The target is phosphopantetheine adenylyltransferase from Actinomycetes.

Target sequence: MRVCCPGSFDPVTNGHIDVFTRAARMFDEVTVLVTYNPNKSGLFTPQERIDLIQGALADHGGPEVSKITVDTWDSLLVDYLSDHEIPALVKGLRSSLDYEYELPMAQMNQRLTGVDTFFLLTDPKYGYVSSSICKEVAKYGGDVHGLLPENVADAVAERYRAD

Starting antibody Fv, each chain numbered sequentially: VH: EVQLVESGGGLVQPGGSLRLSCAASGFTVSNYSMHWVRQATGKGLEWVSGIYAGDITEYPDSVKGRFTISRENAKNSLYLQMNSLRAGDTAVYYCARDPDMITLDKLGFDVWGQGTTVTVSS VL: DIQMTQSPSTLSASVGDRVTITCRASQSVGLVLAWYQQKPGKAPKLLIYKASTLESGVPSRFSGSGSGTEFTLTISSLQPDDFATYYCKQELLISTFGQGTKVEIK

All structures and binding changes here are computed predictions, not measurements.

## Design 1: heavy G54K

Heavy Gly54, in CDR-H2, has no steady contact with the target. Under G54K, predicted binding is better, and this design becomes the template.

The lysine only grazes target Val78 and Thr113, but CDR-H3 gains backbone hydrogen bonds, from heavy Met101 to target Leu77 and from heavy Leu104 to target Asn109. Heavy Leu107 loses its packing on target Met105. The benefit may come from a better-seated CDR-H3, or from positive charge near target Asp79.

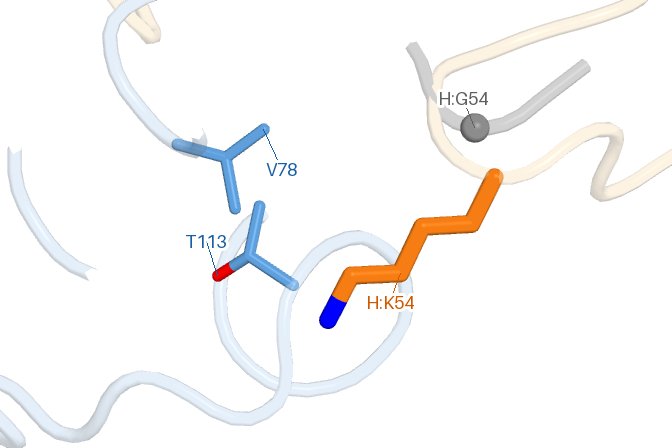
Heavy G54K beside target Val78 and Thr113, with the old side chain gray, the new one orange and target residues blue. Throughout, dashed lines are the polar contacts of just the one model drawn; the description keeps to bonds found in a majority of the models.

## Design 2: heavy D105E, light L31G

Heavy Asp105, in CDR-H3, hydrogen-bonds to and packs on target Tyr101. Light Leu31, in CDR-L1, rests on target Leu97, Glu100 and Tyr101, with a backbone hydrogen bond to Glu100. The variant's predicted affinity is higher than the template's, so both edits are carried forward.

Heavy Glu105 lightly touches target Lys91, Tyr101 and Met105, and light Gly31 skims target Glu100 and Tyr101. Heavy Arg97 gains a hydrogen bond to target Asn39. A longer acid may reach the lysine more easily, and glycine may relieve crowding, but their contributions cannot be separated.

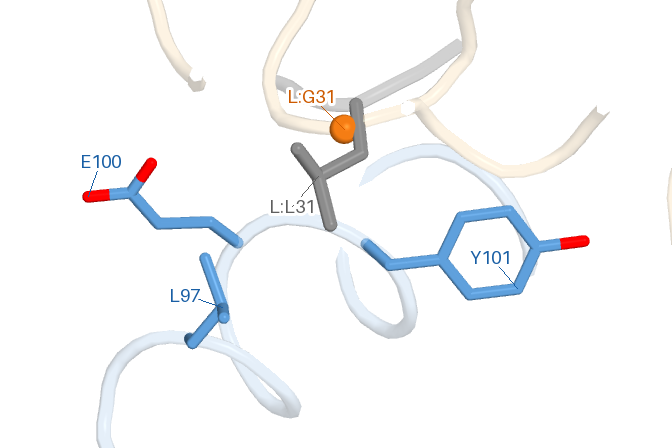
Light L31G beside target Leu97, Glu100 and Tyr101.

## Design 3: heavy Y52N

Heavy Tyr52, in CDR-H2, packs on target Leu112. If Y52N were made, binding would be expected to suffer severely. The template stays.

The variant has no reliably placed complex, so its contacts cannot be read. A small polar amide is probably a poor substitute for an aromatic ring against leucine.

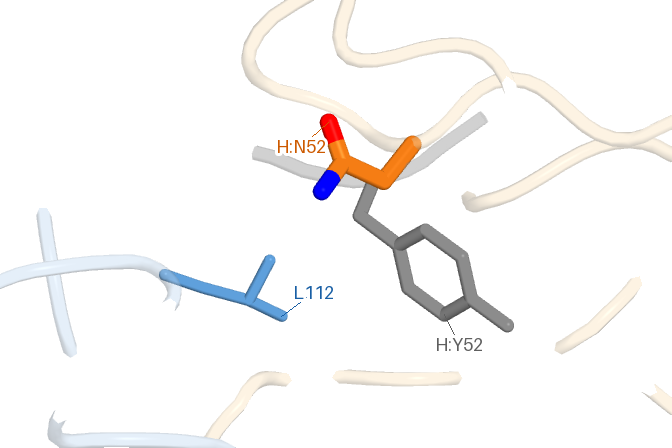
Heavy Y52N with target Leu112.

## Design 4: heavy N31H and K54G

Heavy Asn31, in CDR-H1, packs on target Ser75, while heavy Lys54 forms a salt bridge with target Asp79 in the current template. As a result of these edits, predicted affinity decreases, and neither is kept.

Heavy His31 just brushes target Ser75 and Leu76, and heavy Gly54 makes no lasting contact. Losing the salt bridge is a plausible cause, consistent with Design 1, though the histidine may also contribute.

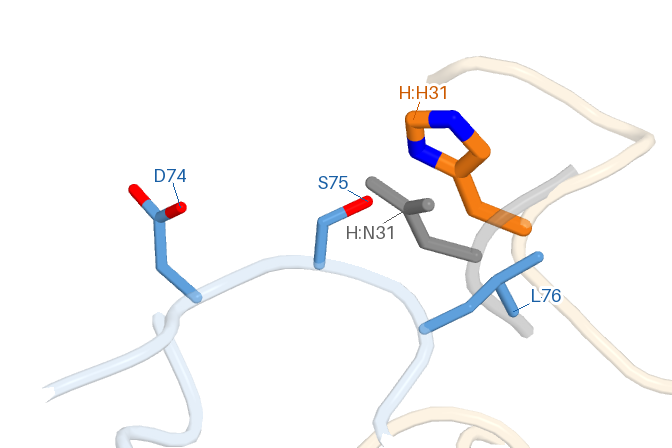
Heavy N31H near target Asp74, Ser75 and Leu76.

## Design 5: heavy I102A and L104I

In CDR-H3, heavy Ile102 packs on target Asp74 and Ser75. Heavy Leu104 packs on target Leu77 and Asn109, and its backbone hydrogen-bonds to the latter. Under these edits, modelled binding is far worse, and the template is unchanged.

Heavy Ala102 now lies on target Leu77, while heavy Ile104 makes only glancing contacts, including target Gly7, Ser8 and Thr35. Heavy Met101 loses its backbone bond to target Leu77. Shortening one side chain and moving the other's branch point apparently unseats the loop, and new hydrogen bonds elsewhere do not compensate.

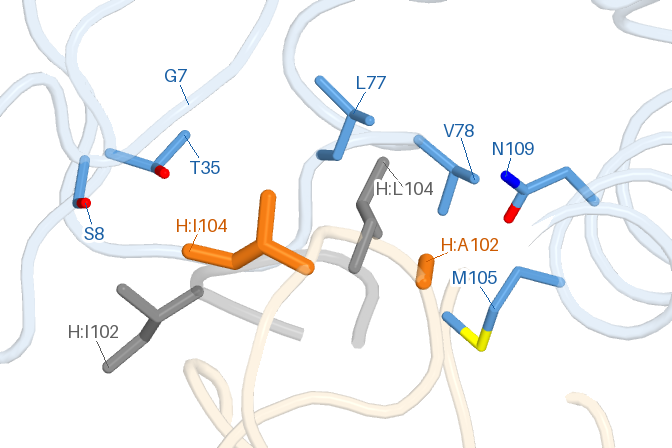
Heavy L104I and I102A, with the old binder laid onto the new pose, near target Thr35, Leu77 and Asn109.

## Design 6: heavy T103S, light V32L

Heavy Thr103 sits at the edge of contact with target Thr35 and Leu77. Light Val32, in CDR-L1, packs on target Tyr101, Pro104 and Met105. This variant's computed affinity is lower than the template's, and it is set aside.

The serine touches as faintly as the threonine did. Light Leu32 keeps target Tyr101 and Pro104 but loses Met105, and light Leu92 comes off target Met108. Compact valine may fit this helix better, although the serine could share the blame.

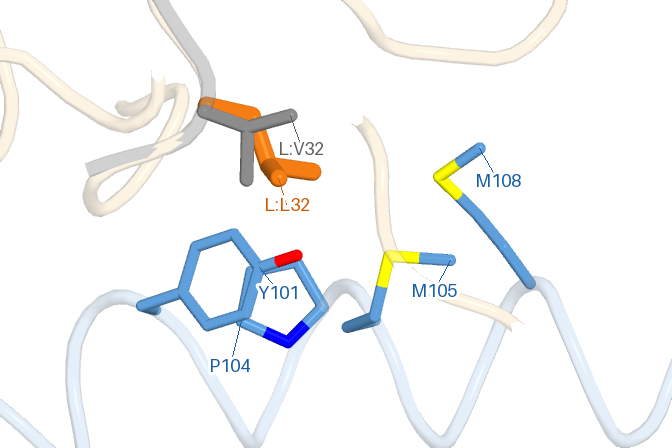
Light V32L against target Tyr101, Pro104, Met105 and Met108.

## Design 7: heavy I102M, light L92M

Heavy Ile102 lies against target Asp74 and Ser75, and light Leu92, in CDR-L3, against target Met108. With both edits, binding is predicted to improve, making this the new template.

Each methionine keeps the old contacts and extends them: heavy Met102 to target Pro38, and light Met92 to target Pro104. Heavy Pro99 also settles on target Asn37, while light Val32 trades target Met105 for Met108. Flexible, unbranched side chains probably reach surface that the branched ones miss, though neither edit is tested alone.

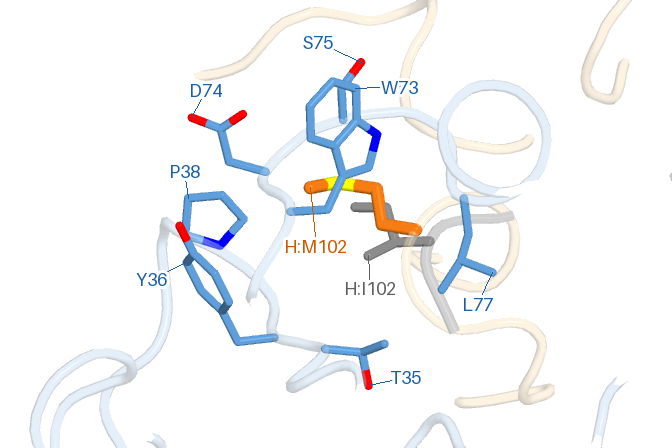
Heavy I102M near target Pro38, Asp74 and Ser75.

## Design 8: heavy Y32R, light E55D

Heavy Tyr32, in CDR-H1, hydrogen-bonds to target Asn37 and Asn39. Light Glu55, in CDR-L2, forms a salt bridge with target Lys40. As a result of the pair, predicted affinity falls sharply, so the template stands.

Light Asp55 preserves the salt bridge, but heavy Arg32 loses both hydrogen bonds and only skims the target. Heavy Ala53 and Met101 also leave target Leu76. The arginine is the likelier culprit, perhaps because a rigid ring positions its polar group better.

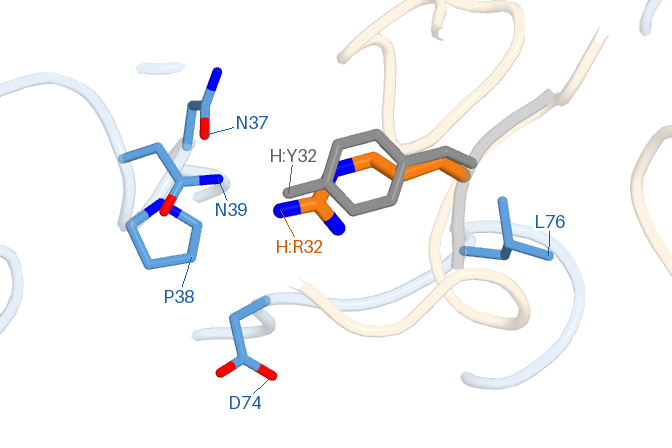
Heavy Y32R near target Asn37, Pro38 and Asn39.

## Design 9: heavy M102F, light G31P

Heavy Met102 covers target Pro38, Asp74 and Ser75, and light Gly31 makes a backbone hydrogen bond with target Glu100. Under these edits, predicted binding is much worse, and both are dropped.

Heavy Phe102 exchanges target Asp74 for Leu76, and nearby heavy Asn31, Ala53 and Pro99 lose packing. Light Pro31 rests on target Tyr101 without the backbone bond. Proline lacks an amide hydrogen and restricts the backbone, while the phenyl ring may displace its neighbors. Either could matter.

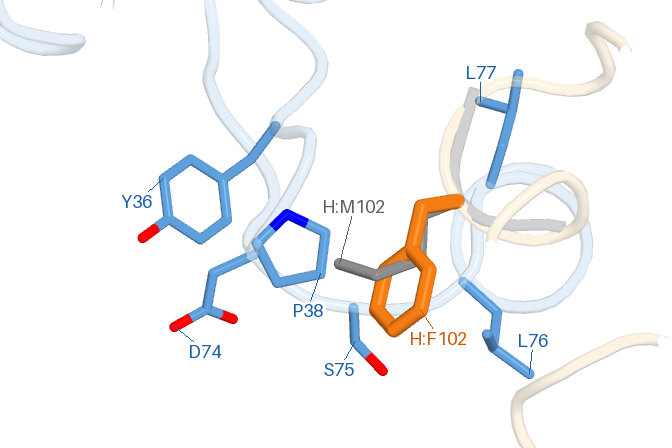
Heavy M102F near target Pro38, Asp74, Ser75 and Leu76.

## Design 10: heavy N31H and Y52T

Heavy Asn31 packs on and hydrogen-bonds to target Ser75, and heavy Tyr52 leans on target Leu112. The variant's modelled affinity is far below that of the template, which is retained.

No dependable pose emerges. This echoes Design 3 and suggests that heavy position 52 needs its large ring, although the histidine's effect is again not isolated.

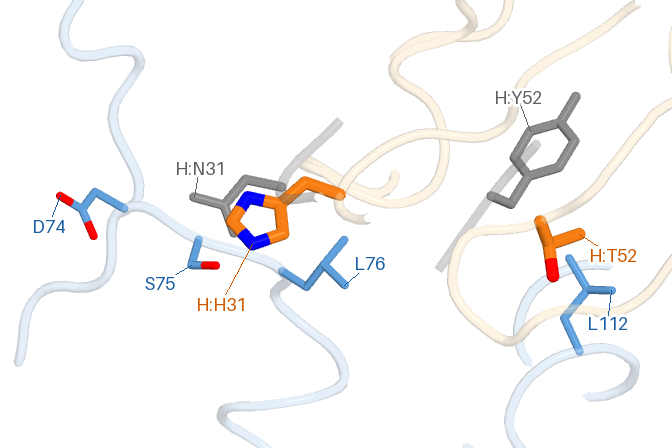
Heavy N31H and Y52T with target Asp74, Ser75, Leu76 and Leu112.

## Design 11: heavy K54E and P99D

Heavy Lys54 pairs with target Asp79, and heavy Pro99, in CDR-H3, packs on target Asn37. If these edits were made, binding would be expected to weaken greatly. Neither is adopted.

Heavy Asp99 hydrogen-bonds to target Asn37, but heavy Glu54 finds no stable partner, and heavy Met102 loses target Pro38. Reversing the charge probably turns attraction to target Asp79 into repulsion, and removing proline may loosen the loop.

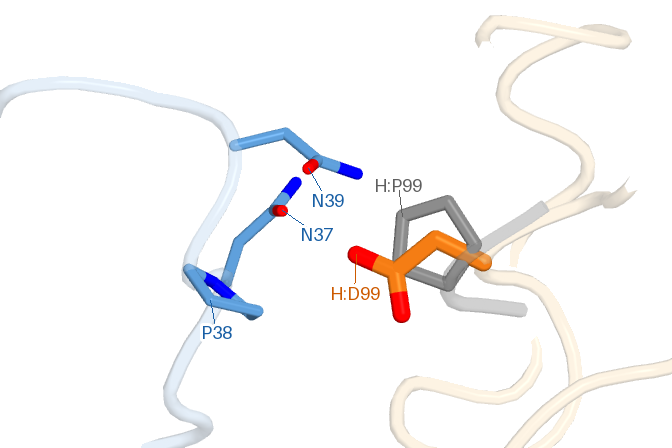
Heavy P99D near target Asn37, Pro38 and Asn39.

## Design 12: heavy T103A, light L93M

Heavy Thr103 packs on target Thr35 in this template, and light Leu93, in CDR-L3, on target Met108 and Leu112. As a result of the edits, computed affinity drops steeply, and the template remains.

Light Met93 keeps both contacts and adds target Arg111. Heavy Ala103, however, leaves target Thr35 and drifts toward Met105, Asn109 and Leu112, while heavy Asn31, Ala53 and Pro99 lose packing. Threonine may help hold CDR-H3 in register, which would also fit Design 6.

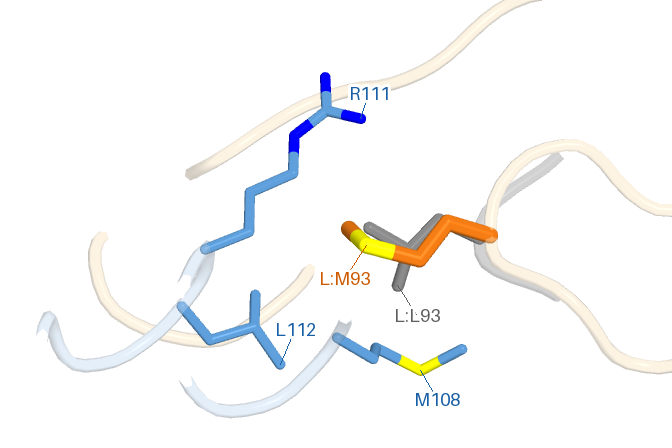
Light L93M against target Met108, Arg111 and Leu112.

## Design 13: heavy E105V, light G31E

Heavy Glu105 now forms a salt bridge with target Lys91 and a hydrogen bond to Tyr101, despite the like charge of target Glu102 nearby. Light Gly31 bonds through its backbone to target Glu100. Under these edits, predicted binding is far worse, and the design is discarded.

The pose shifts. Heavy Val105 has no steady contact, and light Glu31 only grazes target Tyr101. Valine cannot replace the polar interactions, and the new glutamate may be repelled by target Glu100.

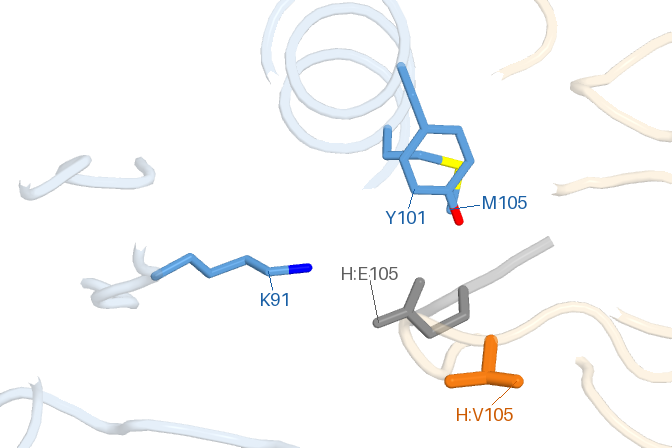
Heavy E105V near target Lys91, Tyr101 and Met105.

## Design 14: heavy L104A, light L93P

Heavy Leu104 contacts target Leu77 and Asn109, and light Leu93 covers target Met108 and Leu112. The variant's predicted affinity is much lower than the template's, so neither edit survives.

The complex cannot be placed with confidence. Alanine presumably leaves a gap, and proline may distort CDR-L3, but their shares are unknown.

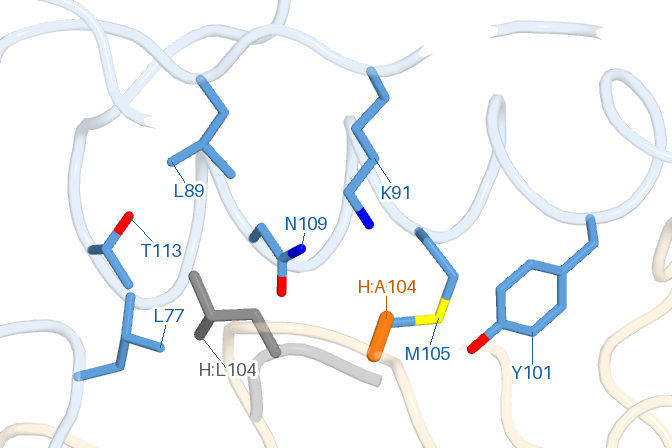
Heavy L104A, laid onto the earlier design's pose, among target residues including Leu77, Met105 and Asn109.

## Design 15: heavy G26S, light K50G

Heavy Gly26, in CDR-H1, makes a backbone hydrogen bond to target Asn39, and light Lys50, in CDR-L2, packs on target Tyr101. With these edits, binding would probably be compromised, according to the prediction, and the template stays.

Both new residues keep only faint contact with those partners. Serine may disfavor the backbone shape that glycine allows, while glycine lacks the hydrocarbon stretch that lysine lays against the ring.

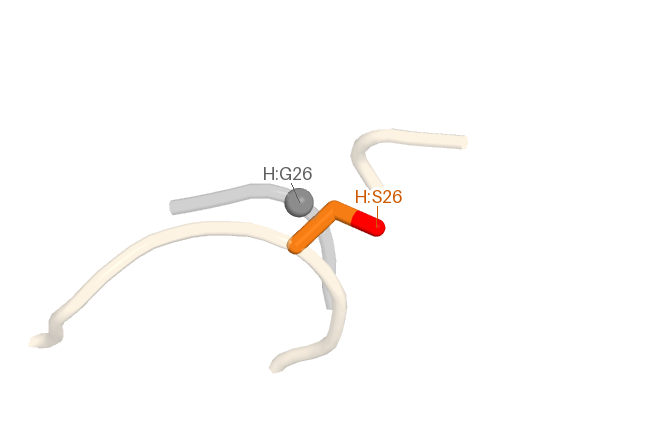
Close-up of heavy G26S, with no target residue near enough to be drawn.

## What the target wants

The best is Design 7, which carries heavy G54K, I102M and D105E with light L31G and L92M. It is predicted to bind far better than the start, with a confidently modelled interface.

Final sequence: VH: EVQLVESGGGLVQPGGSLRLSCAASGFTVSNYSMHWVRQATGKGLEWVSGIYAKDITEYPDSVKGRFTISRENAKNSLYLQMNSLRAGDTAVYYCARDPDMMTLEKLGFDVWGQGTTVTVSS VL: DIQMTQSPSTLSASVGDRVTITCRASQSVGGVLAWYQQKPGKAPKLLIYKASTLESGVPSRFSGSGSGTEFTLTISSLQPDDFATYYCKQEMLISTFGQGTKVEIK

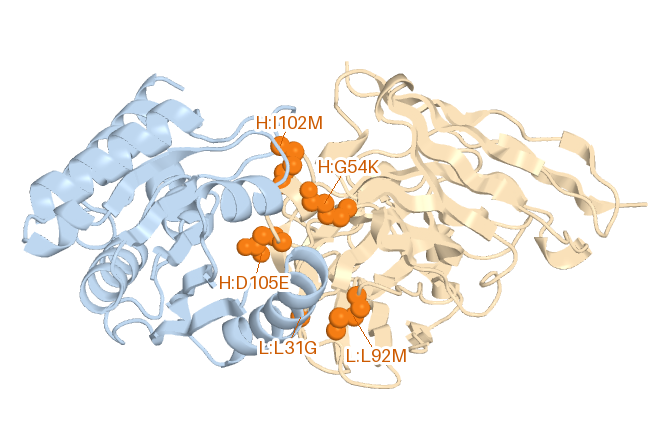
The final complex, with the target pale blue, the binder pale orange and side chains that differ from the start as orange spheres.

The predictions favor well-fitted nonpolar cover for the target's helical surface from Tyr101 to Leu112, supplied by heavy Tyr52 and Leu104 and light Val32, Met92 and Leu93. Against the target loops, they favor heavy Met101 on Leu76, flexible heavy Met102 between Pro38 and Ser75, heavy Thr103 on Thr35, and heavy Tyr32 bonding to Asn37 and Asn39.

They also favor complementary charges: heavy Lys54 for target Asp79, heavy Glu105 for target Lys91, and an acid at light 55 for target Lys40. Glycine suits heavy 26 and light 31, where the backbone does the bonding.

The predictions argue against small polar residues at heavy 52, trimming heavy 102 to 104, removing or reversing the paired charges, and new prolines at light 31 or 93. Only heavy G54K and Y52N are tested alone, so the remaining preferences are inferred from paired edits.